The target was the bacterial sulfurtransferase TusB.

Target sequence: MLHTVNKSPTESDKLETCLRFTQAGHAVLLIENAVYAALAESAMAGQWPDKSSGITVYVLTPDLAARGLLGRDLHPDIRQIDYPGFVRLVTENDVVQSW

Starting nanobody, numbered sequentially along the chain: EVQLVESGGGLVQPGGSLRLSCAASGRTSSIYIMAWFRQAPGQEREFVAGIMKIGGRELYADSVRGRFTNSRDNSKNTLYLQMNSLRAEDTAVYYCAAIQKEPIGPSGVKITNIYWGQGTLVTVSS

Every structure and outcome here was computed rather than measured, so the effects are plausible but untested predictions.

## Trial 1: R57N and T112W

The binder's R57, in CDR2, formed a salt bridge with target D63 and rested against Y83. Its T112, in CDR3, hydrogen-bonded to the backbone of target N93 and D94. Together, R57N and T112W made predicted binding weaker, and the starting design remained the running best.

The variant could not be placed reliably on the target. Asparagine cannot form a salt bridge, and tryptophan may have been too bulky so near the target's backbone, but either swap could have been responsible.

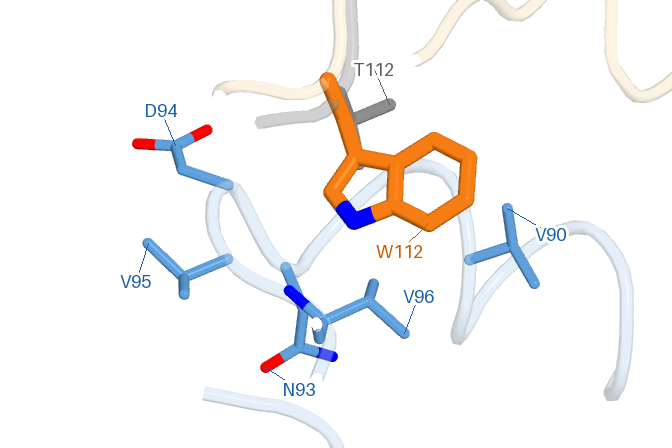
T112W laid onto the earlier design's pose near target N93, D94 and V95, with the old side chain gray, the new one orange and target residues blue. Throughout, dashed lines are the polar contacts of just the one model drawn; the text counts only contacts that most of the models share.

## Trial 2: R57Q and I111V

Binder R57, the partner of target D63 and Y83, became glutamine, while I111 in CDR3, which only grazed target D94, became valine. Compared with the running best, this binder showed a loss of predicted affinity, and neither swap was kept.

No dependable pose emerged. Glutamine is longer than asparagine but equally uncharged, so the missing salt bridge was again a suspect, though the smaller side chain at 111 may have contributed.

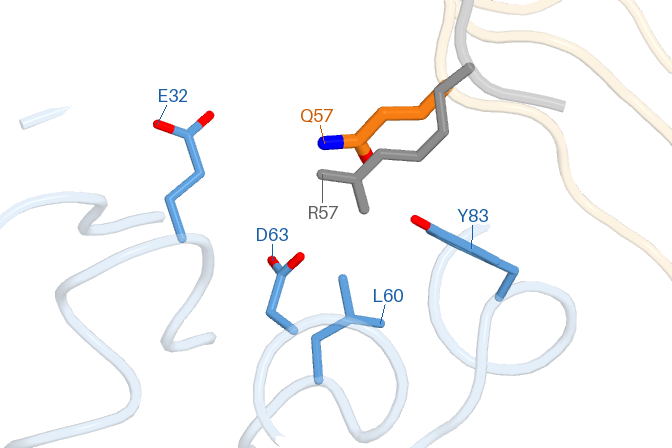
R57Q with target E32, L60, D63 and Y83.

## Trial 3: L59F

The binder's L59, in CDR2, lay against the aromatic rings of target Y83 and F86. Swapping it for phenylalanine appeared detrimental to predicted binding, so leucine stayed.

The new contacts were uncertain. Phenylalanine is hydrophobic too, which suggested a problem of shape: a large, flat ring may not fit where branched leucine did.

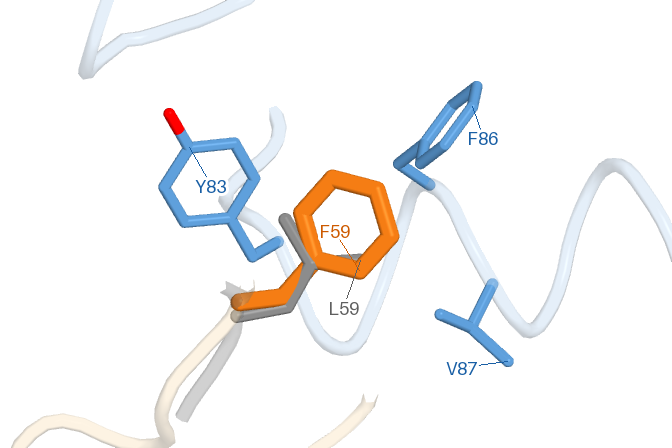
L59F with target Y83, F86 and V87.

## Trial 4: I111F

Binder I111, at the fringe of the interface beside target D94, became phenylalanine. The modelled hold on the target grew tighter, and this variant became the running best.

F111 packed against D94, where isoleucine had hardly reached. The larger side chain probably covered more of this target loop, turning a glancing contact into a useful one.

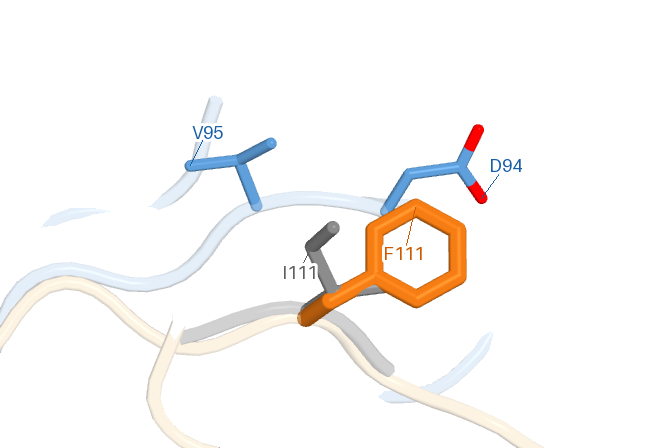
I111F with target D94 and V95.

## Trial 5: I99M and G108D

Both swaps were in the binder's CDR3, where I99 sat against target T91 and G108 brushed the strand at V96, Q97 and S98. I'd call I99M with G108D a heavy loser for predicted binding, and the running best stayed as it was.

The model gave no trustworthy pose. Flexible methionine may have fitted the helix at T91 less snugly, or aspartate may have brought an unwelcome charge to the strand. The trial could not separate these effects.

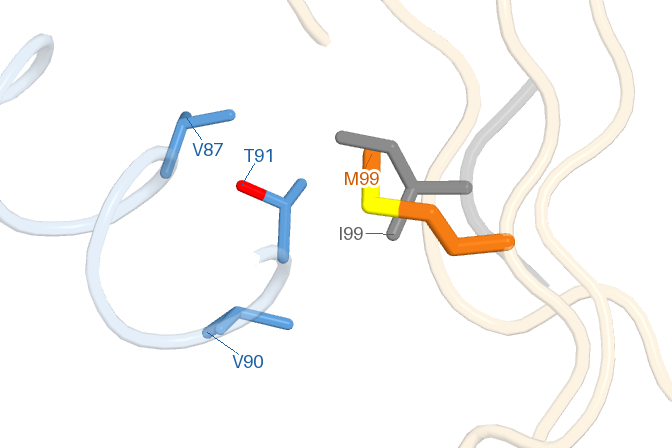
I99M with target V87, V90 and T91.

## Trial 6: R57L

Binder R57, still paired with target D63 and leaning on Y83, became leucine. Predicted binding dropped sharply, and the swap was discarded.

The binder's position became uncertain, and this time the loss could be assigned to position 57 alone. Leucine can pack against a ring but offers nothing to a carboxylate, so hydrophobic contact apparently could not replace arginine's polar interactions.

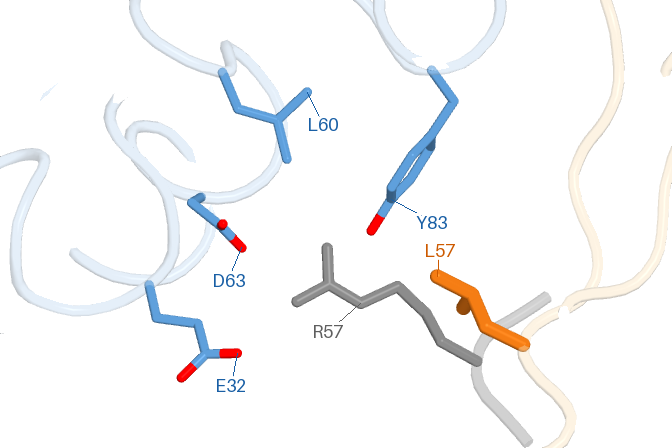
R57L with target E32, L60, D63 and Y83.

## Trial 7: S107G and K110R

In the binder's CDR3, the backbone of S107 hydrogen-bonded to target Q97, and that of K110 to the backbone of target V96. S107G and K110R together made predicted binding stronger, and both joined I111F in the running best.

The contacts did not explain the gain. Both hydrogen bonds disappeared, leaving G107 only lightly touching target Q97 and S98, and R110 just reaching D94 and V95. Glycine may have let the loop settle differently, but neither swap could be credited separately.

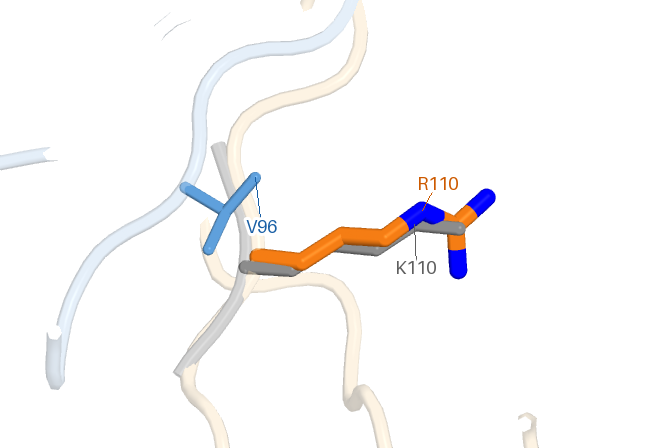
K110R with target V96.

## Trial 8: L59F

Phenylalanine was tried again at binder L59, which still packed against target Y83 and F86. Against the updated running best, the variant showed a large loss of predicted affinity and was set aside.

Once more there was no reliable pose. The changes in CDR3 had not made the ring acceptable, which pointed to a local constraint at position 59.

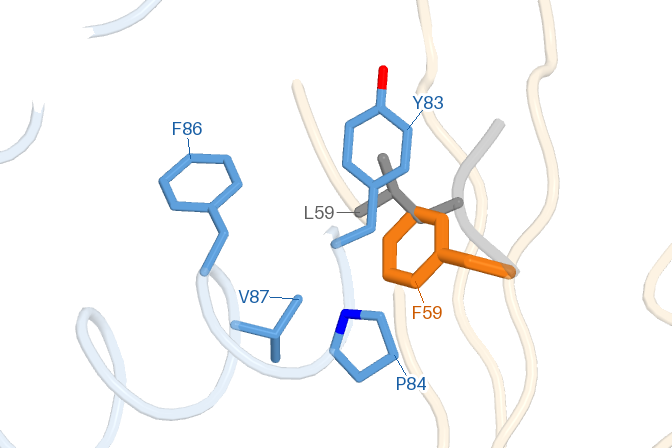
L59F with target Y83, P84, F86 and V87.

## Trial 9: L59A

The same binder leucine, beside target Y83 and F86, was shortened to alanine. L59A appeared strongly detrimental to predicted binding and was not carried forward.

The resulting contacts could not be determined, but a lone methyl group would probably leave a gap against the two rings. With both a larger and a smaller hydrophobic residue faring worse, the site seemed to need something of leucine's size.

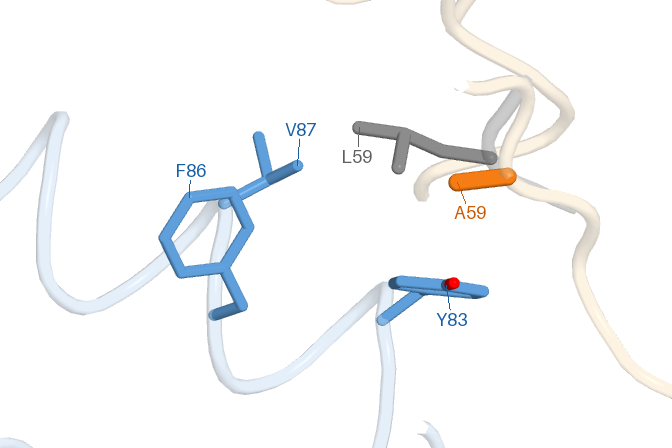
L59A laid onto the earlier design's pose, with target Y83, F86 and V87.

## Trial 10: V109N and I114Y

In the binder's CDR3, V109 skimmed target V95 and V96, while I114 rested on target T91. With V109N and I114Y, the modelled hold became much looser, and the running best was unchanged.

The variant had no convincing placement. Asparagine put a polar amide next to the target's valines, and tyrosine may have crowded T91. Either could have disturbed the loop.

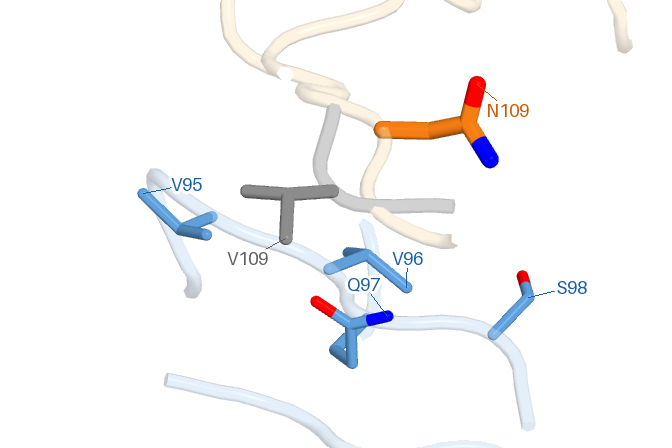
V109N with target V95, V96, Q97 and S98.

## Trial 11: R57K

Binder R57, whose contact in this running best was the salt bridge to target D63, became lysine. I'd call R57K a loser for predicted binding by a wide margin, so arginine was retained.

The pose was unreliable even though the positive charge had been preserved. Arginine reaches farther than lysine, and its flat guanidinium group can donate hydrogen bonds in several directions. That geometry probably mattered along with the charge.

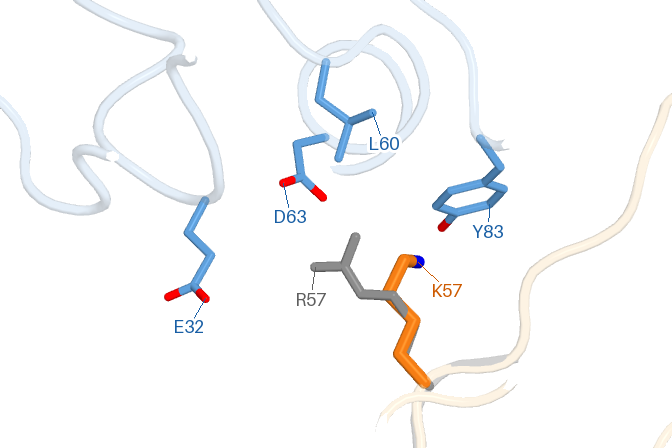
R57K laid onto the earlier design's pose, with target E32, L60, D63 and Y83.

## Trial 12: L59D

Aspartate replaced binder L59 at its contact with target Y83 and F86. Predicted binding fell steeply, and the running best stood.

No clear pose was found. A carboxylate is costly to bury against aromatic rings, and nearby target D82 may also have repelled it. Taken with phenylalanine and alanine, this suggested that position 59 needed both hydrophobicity and a close fit.

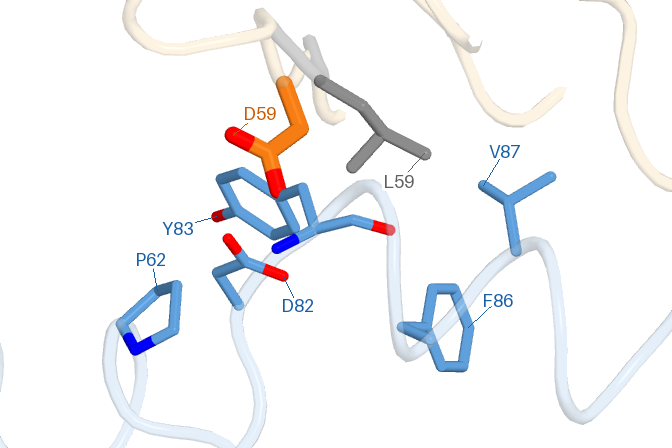
L59D with target P62, D82, Y83, F86 and V87.

## Trial 13: R57Y and G108E

Binder R57 formed the salt bridge to target D63, and binder G108 made slight contact with target V96 and Q97. R57Y with G108E made predicted binding much weaker, and both were dropped.

The model could not settle on a pose. Tyrosine can donate a hydrogen bond but cannot balance the charge on D63. This was also the second loss involving an acid at 108, although the accompanying swaps left its role unresolved.

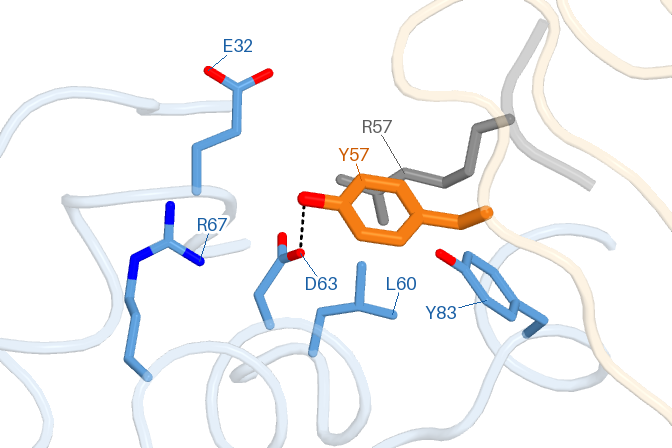
R57Y with target E32, L60, D63, R67 and Y83.

## Trial 14: R57F and R110W

Aromatic residues replaced binder R57, which paired with target D63, and binder R110, which lightly touched target D94 and V95. Relative to the running best, this variant showed a large loss of predicted affinity and was not kept.

Its contacts were uncertain. Both swaps removed a positive charge near a target aspartate. Given the earlier results at 57, R57F might have been enough to cause the loss, so little could be concluded about tryptophan at 110.

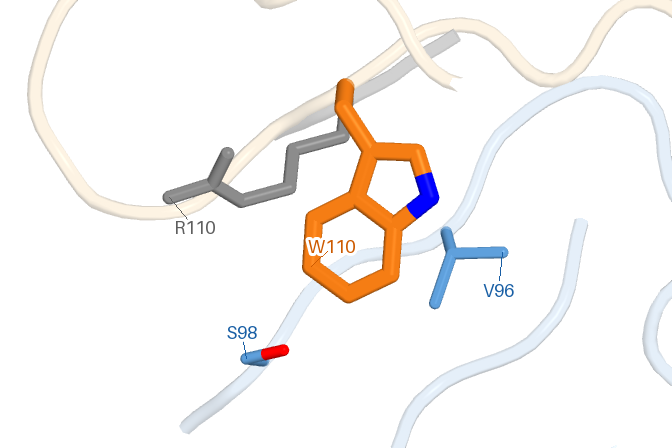
R110W with target V96 and S98.

## Trial 15: G108R

Binder G108, which had only a faint contact with target V96 and Q97, became arginine. G108R appeared highly beneficial to predicted binding, and the variant became the running best.

R108 packed against target V95 and Q97 and hydrogen-bonded to Q97. Its long aliphatic stem and polar tip probably suited a strand offering both hydrophobic and polar side chains. The neighbouring binder residues also engaged more closely, with backbone hydrogen bonds from G107 to target S98, V109 to V96 and F111 to D94, and a salt bridge from R110 to D94. The swap thus seemed to help seat the whole CDR3 segment.

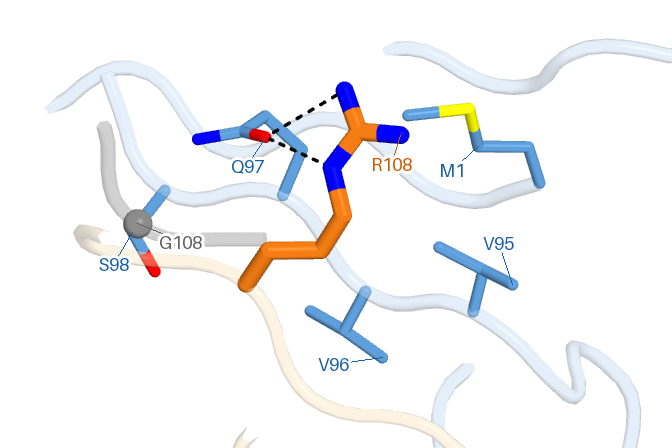
G108R with target M1, V95, V96, Q97 and S98.

## Trial 16: R57L and G107T

Binder R57 now formed salt bridges with target E32 and D63, and both packed against and hydrogen-bonded to Y83. The backbone of binder G107 bonded to target Q97 and S98. With R57L and G107T, the modelled hold became much looser, so neither was adopted.

L57 lost the polar interactions and only grazed Y83. T107 kept the backbone bonds and added a hydrogen bond to Q97, but binder P106 lost its own bond to Q97, and R110 no longer packed against V95. R57L was the likelier cause, having been harmful alone, though threonine may also have shifted the loop.

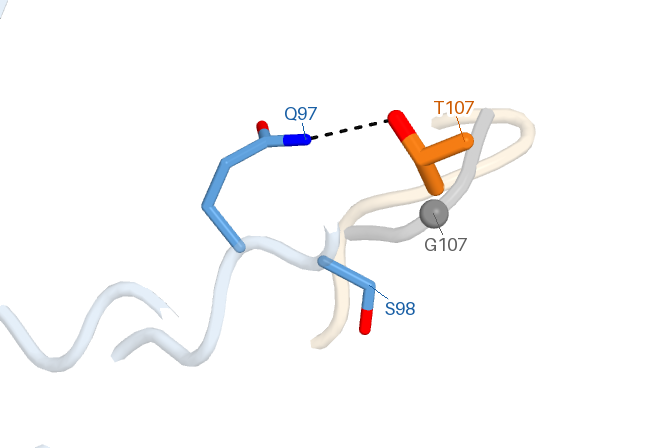
G107T with target Q97 and S98.

## The final design and what TusB wants

The best design overall came from trial 15 and carried S107G, G108R, K110R and I111F. Its predicted binding was far stronger than that of the start, and its interface was modelled with confidence.

Final sequence: EVQLVESGGGLVQPGGSLRLSCAASGRTSSIYIMAWFRQAPGQEREFVAGIMKIGGRELYADSVRGRFTNSRDNSKNTLYLQMNSLRAEDTAVYYCAAIQKEPIGPGRVRFTNIYWGQGTLVTVSS

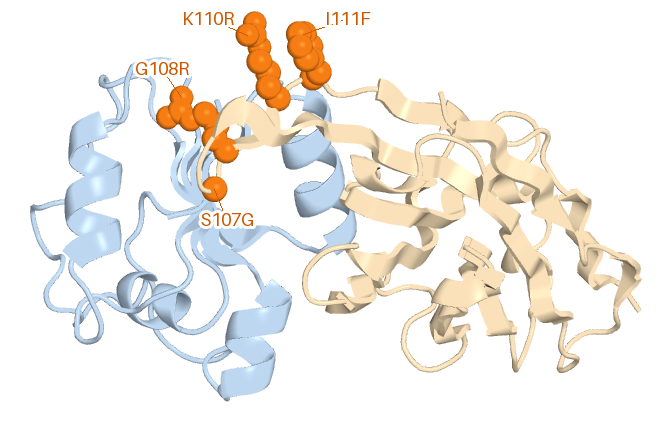
The whole final complex, with the target pale blue, the binder pale orange and side chains that differ from the start as orange spheres.

The predictions favored arginine at binder position 57, facing target E32, D63 and Y83, and leucine at 59, against target Y83 and F86. Binder Y32, F47, M52, I99 and I114 supplied further hydrophobic packing on the target helix from P84 to T91, although none was tested alone. Binder K101 hydrogen-bonded to the target backbone at V90, N93 and D94.

The gains all came in CDR3, where the predictions favored a backbone lying along target D94 to S98. Arginine at 108 gave packing and a hydrogen bond, and phenylalanine at 111 gave bulk beside D94. Glycine at 107 and arginine at 110 were supported only as a pair.

The clearest things to avoid, by these predictions, were replacing R57, even with lysine, and making position 59 aromatic, tiny or acidic. Acids at 108, asparagine at 109 and aromatic residues at 110, 112 or 114 also appeared in losing variants, but always alongside another swap.